# Mutating a nanobody against a DUF2188 domain

The target was the DUF2188 domain-containing protein from *Methylocella silvestris*.

Target sequence: MPLYTFEVFDGEGAISRCVRNLPNRKAALRYAELLKVELAHRPGVEITVLNAEGAVVAQIERASPRAPRDAPRPDG

Starting nanobody, numbered sequentially along the chain: QVQLQESGGGLVQAGGSLRLSCAGSGRPLSDYVVAWFRQAPGKEREFVSSILRIDNLEVYRDSVKGRFTIARDNAANAVYLQMNSLKPEDTAVYYCAAYDVRSGRLYWGQGTQVTVSS

A model of the two together, with the target as the first chain:
């Protein structure tokens, strides 16, 4: 199974890198979309998908901020 | 509804360490992305670290990478932030937040003060 690298970055601070064995590029893009959903608590996150040779095969960006809406916060 | 209670803050000398805890109740924290944010006086709240549901992937603000470690303990229904090599710039109120990816809602704790003196 090929290796894919997922570099998670926002413009104000680099944040994470992970590596997964996935069967193909389509599976890697699906994994990157799952990461995007889980990172929606942070606007401006960019995910770069790299193949085993280090070539970029996809970039997934938030084109405009749709920041998650907060529940009303109790003062306390 | 998930409820969050932070603890472990305090006063510490520069170079010291603290361990923050975020205890969850009402729902298991394993159902959420759990994050730490901080807010210094006169500044906007900023992201510090999160631990994802997917593969427990750890995410860090660059300025804390290598000094802070986030960890999830599902048996204790808790998330921890180990803070090492603390600097005065880390002084802030630290907030735990649980992010429900399905609804897009954030649920916040009440915060714990961290003060790092030089």
């Amino acid at each position: 199974m090929p290796l894919y690298t997922f570099e998670v970055f926002d413009g104000e601070g680099a944040i994470s890198r992970c590596v997964r064995n996935l069967p193909n590029r389509k599976a890697a893009l699906r994994y990157a979309e799952l990461l995007k959903v889980e990172l929606a608590h942070r606007p401006g996150v960019e995910i770069t998908v790299l193949n085993a040779e280090g070539a970029v095969v996809a970039q997934i960006e938030r084109a405009s901020p749709r920041a998650p809406r907060d529940a009303p916060r109790p003062d306390g | 509804q998930v409820q969050l209670q932070e603890s472990g803050g305090g006063l510490v000398q520069a170079g010291g360490s603290l361990r923050l805890s975020c205890a969850g109740s009402g729902r298991p924290l394993s159902d959420y992305v759990v994050a730490w944010f901080r807010q210094a006086p006169g500044k906007e709240r900023e992201f510090v670290s999160s631990i994802l549901r997917i593969d427990n992937l750890e995410v860090y603000r660059d300025s804390v990478k290598g000094r802070f470690t986030i960890a999830r303990d599902n048996a204790a229904n808790a998330v921890y932030l180990q803070m090492n090599s603390l600097k005065p710039e880390d002084t802030a109120v630290y907030y735990c937040a649980a992010y429900d990816v399905r609804s897009g809602r954030l649920y916040w704790g009440q915060g714990t003060q961290v003060t790092v003196s030089s």

Every structure and every effect on binding described here came from computation, not from experiment.

## 1. Ile54Lys

In the starting design, the first reference, the nanobody's CDR2 residue Ile54 lay against the target's helical residues Tyr31, Leu34, Leu35 and Glu38, with a backbone hydrogen bond to Glu38. Ile54Lys came out behind in the prediction and was dropped. The variant had no reliable pose, but the largely hydrophobic patch probably suited a charged side chain poorly, even with a glutamate nearby.

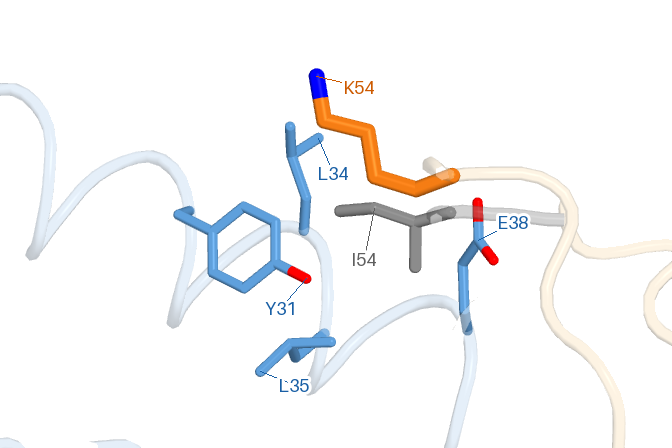
Ile54Lys beside target Tyr31, Leu34, Leu35 and Glu38, with the old side chain gray, the new one orange and the target's residues blue. Only one of the repeated predictions is pictured each time, with dashes for its possible hydrogen bonds; a bond that most other predictions lack is treated as absent in the text.

## 2. Ser50Val + Ile54Ser

This round changed Ile54 together with Ser50, another CDR2 residue, which hydrogen-bonded to the target's His41. The variant was expected to be a much weaker binder and could not be placed with confidence. Valine lacks a hydroxyl and serine covers little hydrophobic surface, so either loss could have been responsible.

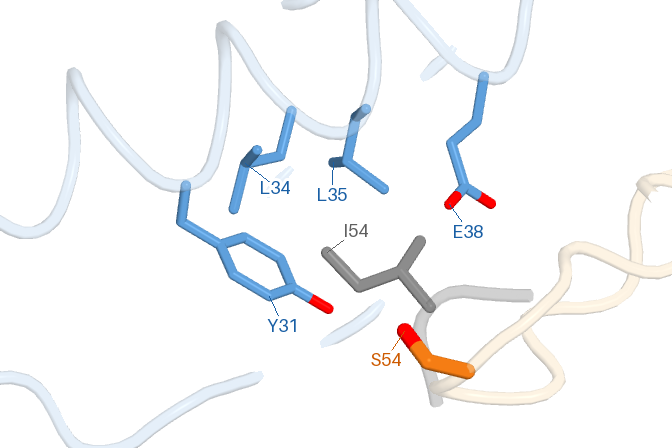
Ile54Ser, laid onto the reference pose, with target Tyr31, Leu34, Leu35 and Glu38.

## 3. Leu52Phe + Gly104Pro

Leu52, in CDR2, rested on the target's Glu38 and Leu39, while Gly104, in CDR3, only grazed Pro68 and Arg69. The pair was computed to be strongly unfavorable, and no dependable pose emerged. The ring might have crowded the helix, or proline might have distorted CDR3.

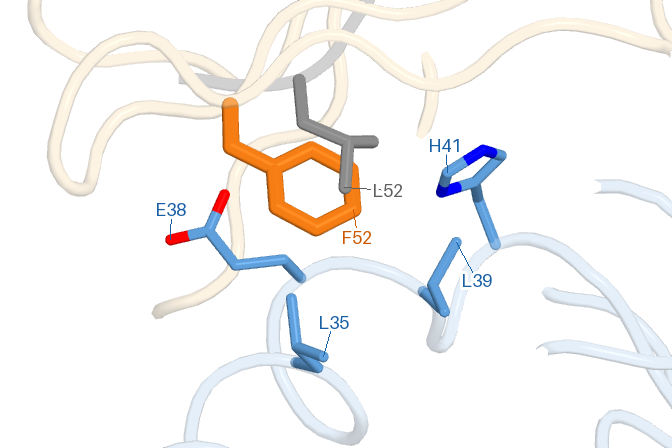
Leu52Phe near target Leu35, Glu38, Leu39 and His41.

## 4. Leu52Phe

Here the leucine resting on target Glu38 and Leu39 was replaced alone. The variant fell far behind in the prediction, again without a reliable pose. Phenylalanine was therefore enough to cause a large loss, perhaps because its flat, rigid ring could not follow the surface that leucine fitted.

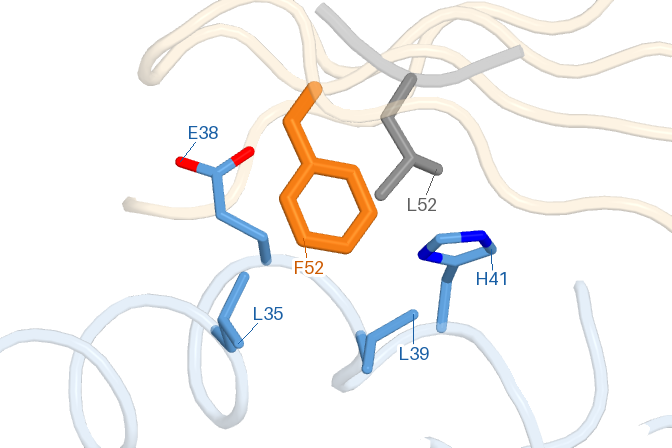
The single mutation Leu52Phe, with target Leu35, Glu38, Leu39 and His41.

## 5. Tyr99Phe + Gly104Asp

CDR3's Tyr99 contacted the target's Ala40, His41 and Pro68, and Gly104 lay at the edge of the interface. The prediction was essentially unchanged, so the starting design remained the reference. Phe99 kept the same partners, suggesting that the hydroxyl mattered little. Asp104 merely brushed Ala40, Pro68 and Arg69, and a new salt bridge from the nanobody's Arg53 to Glu38 brought no net gain.

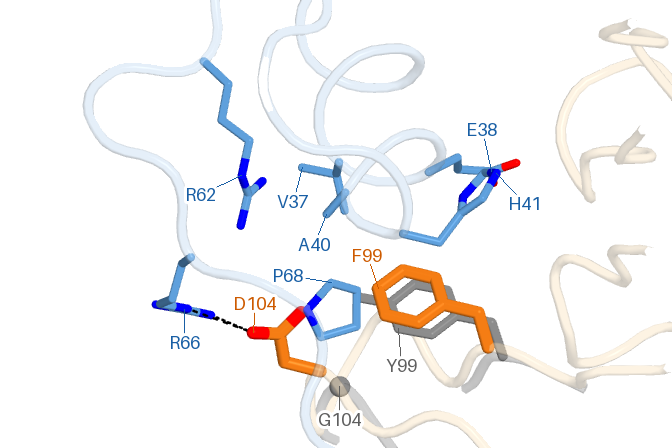
Tyr99Phe + Gly104Asp with target residues including Ala40, His41, Arg66 and Pro68.

## 6. Leu57Val + Val59Leu

These CDR2 residues lay along a target strand, Leu57 on Cys18 and Val59 on Ile15. The variant came out ahead in the prediction and became the reference.

Val57 still met Cys18, while Leu59 reached Ser16 and Cys18. A backbone hydrogen bond to Ser16 passed from the nanobody's Glu58 to its Tyr60, Trp108 gained a hydrogen bond to target Asp70, and Leu52 lost contact with Leu39 in this model. Redistributing hydrophobic bulk may have seated CDR2 better on the strand, though neither mutation could be credited alone.

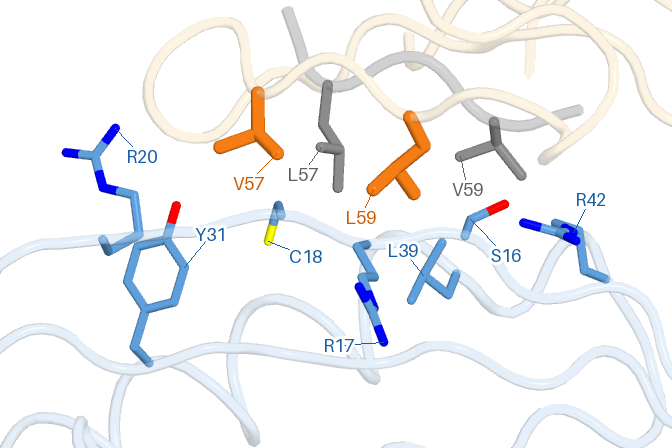
Leu57Val + Val59Leu with target residues including Ser16, Cys18, Leu39 and Arg42.

## 7. Arg53Lys + Glu58Gln

In CDR2, Arg53 made a backbone hydrogen bond to the target's Glu38, and Glu58 had only slight contact with Arg17 and Cys18. The pair was expected to help, and both mutations were carried forward. Lys53 preserved the hydrogen bond and the positive charge, while Gln58 skimmed Ser16. These nearly unchanged contacts did not explain the gain.

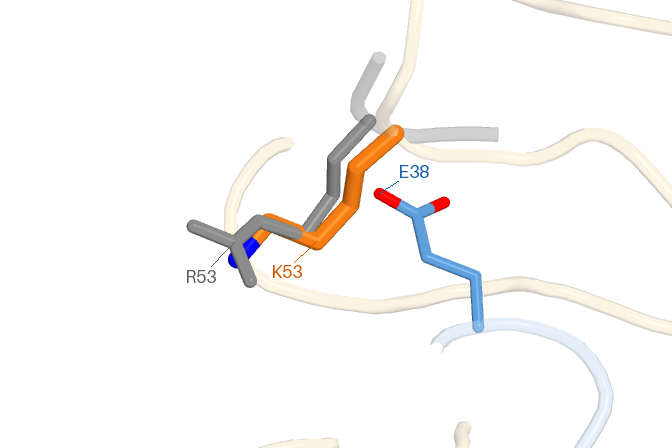
Arg53Lys beside target Glu38.

## 8. Tyr99Ile

The ring of Tyr99 still lay against the target's Ala40, His41 and Pro68. With isoleucine there, the nanobody was expected to be a stronger binder, and it became the reference.

Ile99 retained only His41. In CDR2, however, Asp55 gained packing against target Tyr31, and Leu59 exchanged Leu39 for Ala14 and Arg42. The benefit may have come from a small resettling across the interface.

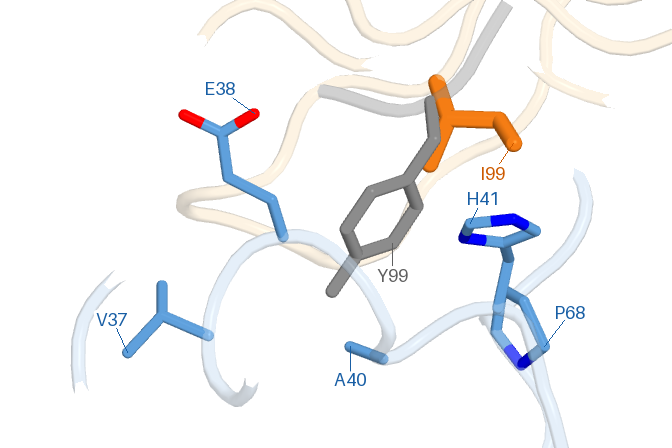
Tyr99Ile with target Val37, Glu38, Ala40, His41 and Pro68.

## 9. Leu52Ile

In the current reference, Leu52 touched both Glu38 and Leu39 of the target. Replacing it with its isomer was computed to be highly unfavorable, and leucine stayed. Ile52 reached only Glu38, and the nanobody's Asp55 lost its packing on Tyr31. Since phenylalanine had also fared badly, the site apparently needed leucine's particular shape as well as its hydrophobicity.

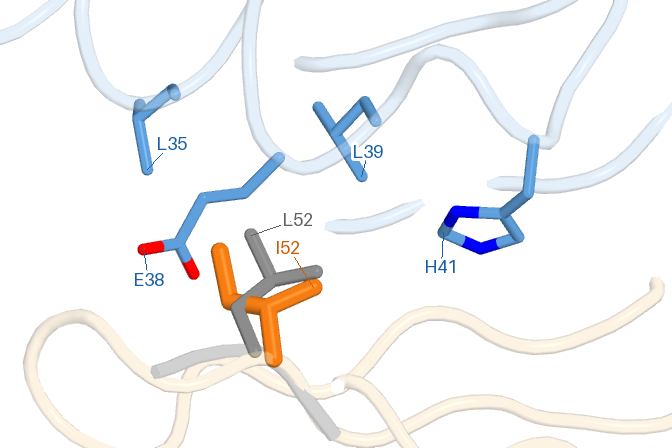
Leu52Ile with target Leu35, Glu38, Leu39 and His41.

## 10. Leu52Trp + Leu59Ile

Leu52 sat on the target's helix, while Leu59 spanned Ala14, Ile15, Ser16 and Arg42. The double mutant came out far behind in the prediction, with no trustworthy pose. The sensitivity of position 52 made tryptophan the likelier cause, leaving the effect of Ile59 unknown.

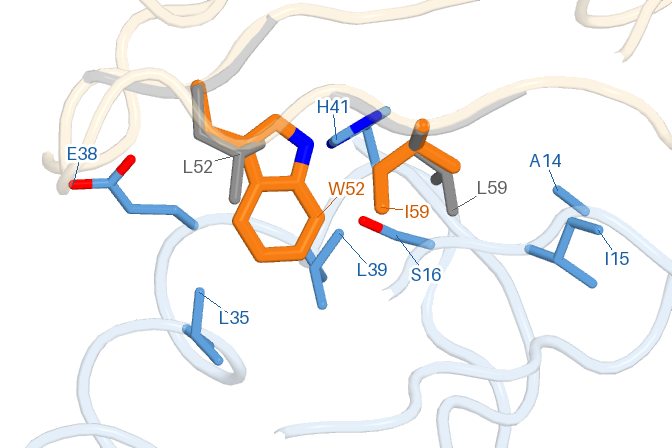
Leu52Trp + Leu59Ile, laid onto the reference pose, with target residues including Ile15, Ser16, Glu38 and Leu39.

## 11. Val33His + Asp55Arg

Val33, in CDR1, touched the target's Glu38. Asp55 lay against Arg20 and Tyr31, forming a salt bridge with the first and a hydrogen bond with the second. The mutations were expected to hurt badly, and the pose became uncertain. Arg55 would have brought a positive charge up to Arg20, and His33 might have crowded the helix, but their effects were not separated.

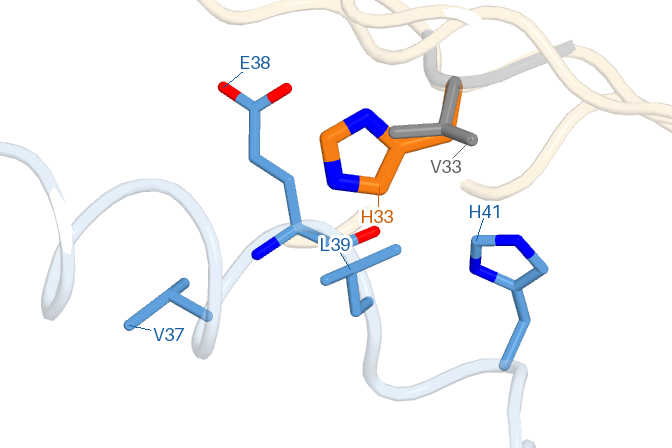
Val33His, laid onto the reference pose, with target Val37, Glu38, Leu39 and His41.

## 12. Ser50Asp + Tyr107Phe

Ser50 both touched and hydrogen-bonded to the target's His41, and CDR3's Tyr107 contacted Ala71. This variant was expected to be a weaker binder and was set aside.

Asp50 kept the hydrogen bond and added a salt bridge to Arg42, while Phe107 made no lasting contact. The nanobody's Leu59 traded Ile15 and Arg42 for Leu39, and its Phe47 left Ala14. The new ion pair may not have repaid the lost packing and the cost of stripping water from a carboxylate.

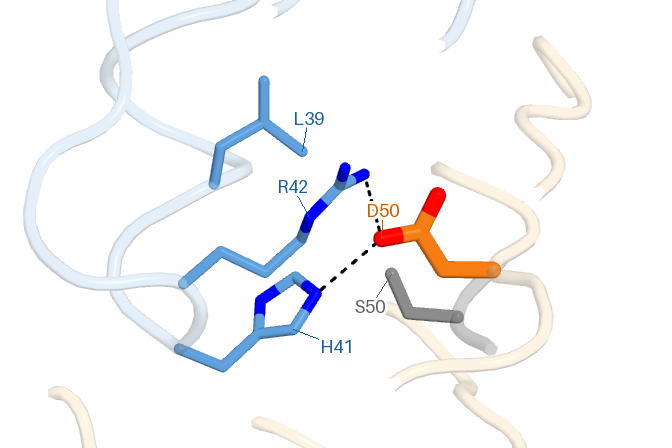
Ser50Asp with target Leu39, His41 and Arg42.

## 13. Val33Asn + Ser50Leu

Val33 and Ser50 met the target's helix at Glu38 and His41, respectively. Changing both was computed to be very unfavorable and left no reliable pose. Asparagine made a nonpolar contact polar, while leucine replaced a small hydrogen-bonding group with hydrophobic bulk. Either could have disturbed the fit.

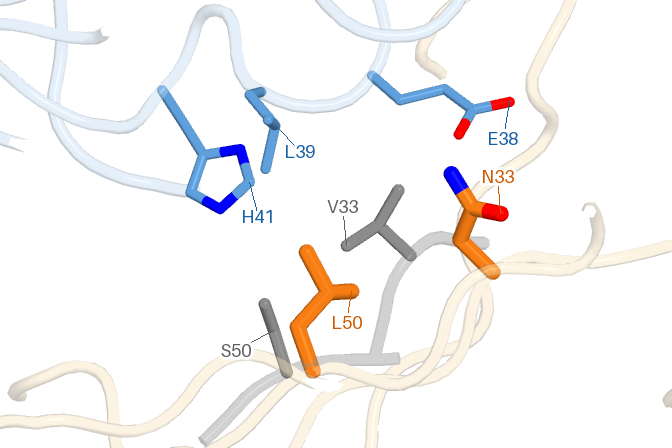
Val33Asn + Ser50Leu with target Glu38, Leu39 and His41.

## 14. Val33Phe + Leu52Trp

Both original side chains rested on the target's Glu38, and Leu52 also reached Leu39. The prediction put the variant far behind, and its placement was uncertain. Two large rings may have overfilled the space beside the helix, although the change at position 52 might have sufficed.

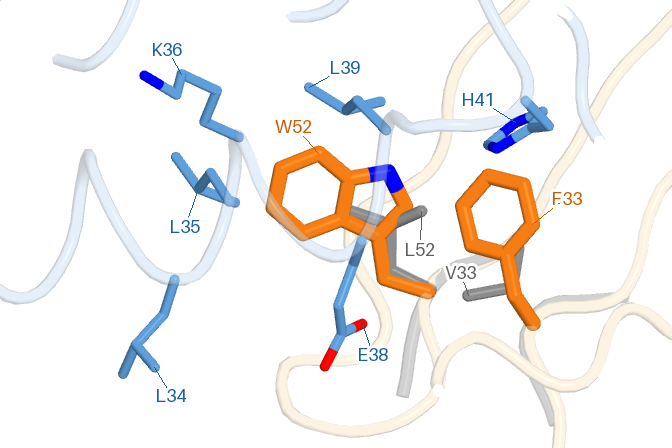
Val33Phe + Leu52Trp, laid onto the reference pose, with target residues including Leu35, Glu38, Leu39 and His41.

## 15. Leu52Pro + Val57Ile

Leu52 covered the target's Glu38 and Leu39, and Val57 lay between Cys18 and Leu35. The pair was expected to hurt severely, so the reference stood.

Pro52 kept both partners and Ile57 met Val8 and Cys18, but the pose shifted. The nanobody's Lys53 gained packing and a salt bridge with Glu38, and Ile54 gained Leu35. Meanwhile, Phe47 lost Ala14, and Leu59 lost Ala14 and Ile15. Proline may have reshaped CDR2 at the expense of its hold on the strand, though Ile57 could have contributed.

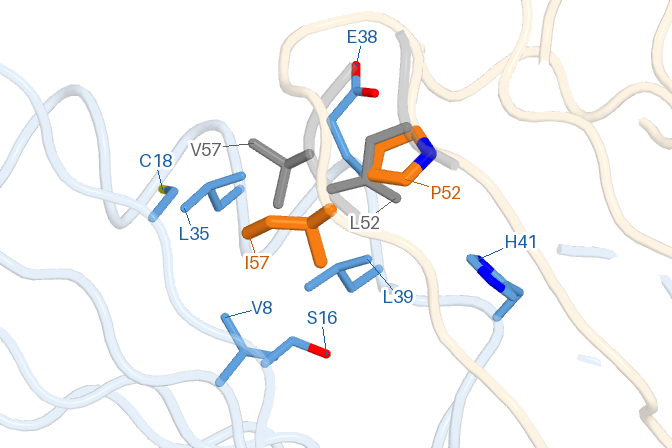
Leu52Pro + Val57Ile with target residues including Val8, Cys18, Glu38 and Leu39.

## 16. Ile99Tyr + Leu106Phe

In CDR3, Ile99 touched the target's His41, while Leu106 lay on Pro68 and shared a backbone hydrogen bond with Ala71. The variant came out ahead in the prediction and became the reference.

Tyr99 contacted Ala40 and His41, and Phe106 turned to His41 in place of leucine's former partners. The nanobody's Val33 also gained His41, Lys53 packed against Glu38, and Trp108 met Pro72. Fuller enclosure of the histidine was a plausible cause. This sequence differed from the round 7 design only by Leu106Phe, so that mutation was favorable alongside Tyr99. Whether tyrosine outperformed isoleucine beside Phe106 remained untested.

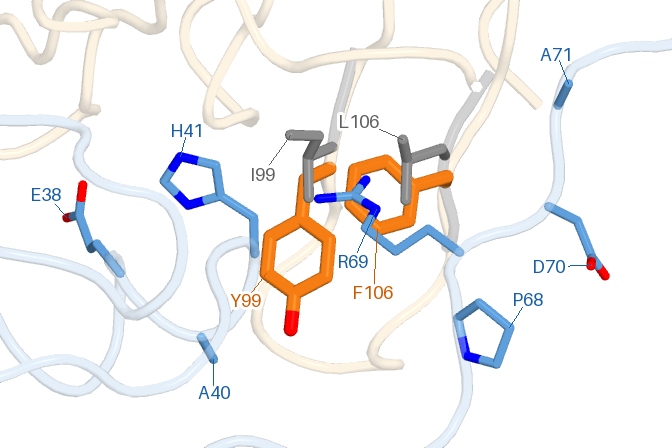
Ile99Tyr + Leu106Phe with target residues including Ala40, His41, Pro68 and Ala71.

## What the predictions favored

The round 16 design was the best overall, with a confidently modelled interface and far stronger predicted binding than the start. It carried Arg53Lys + Leu57Val + Glu58Gln + Val59Leu + Leu106Phe.

Its sequence: QVQLQESGGGLVQAGGSLRLSCAGSGRPLSDYVVAWFRQAPGKEREFVSSILKIDNVQLYRDSVKGRFTIARDNAANAVYLQMNSLKPEDTAVYYCAAYDVRSGRFYWGQGTQVTVSS

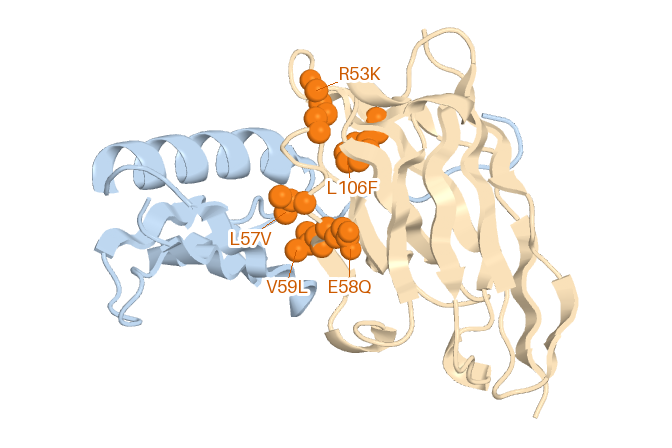
The final complex, with the target pale blue, the nanobody pale orange and the side chains that differ from the start as orange spheres.

Against the target's helix, the predictions favored aliphatic side chains of the right shape: Leu52 on Glu38 and Leu39, and Ile54 on Tyr31, Leu34 and Glu38. Around His41, they favored a small hydrogen-bonding Ser50, with Val33, Tyr99 and Phe106 supplying packing. Position 99 was tolerant, accepting aromatic or aliphatic residues.

Along the target's strand, the preferred design placed Val57 on Cys18 and Leu59 across Ala14 to Ser16, with backbone hydrogen bonds from Gln58 and Tyr60. Acidic Asp55 complemented Arg20 and Tyr31. Framework residues completed the modelled interface, notably Phe47 on Ala14 and Arg42, and Arg45 along target residues 69 to 72.

The predictions most clearly disfavored replacing Leu52, even with isoleucine, and also disfavored lysine at position 54. Variants that changed Val33 or Ser50, put serine at 54 or reversed the charge of Asp55 all fell behind, although each carried a second mutation. New salt bridges were not worth pursuing where they came with lost packing on the strand.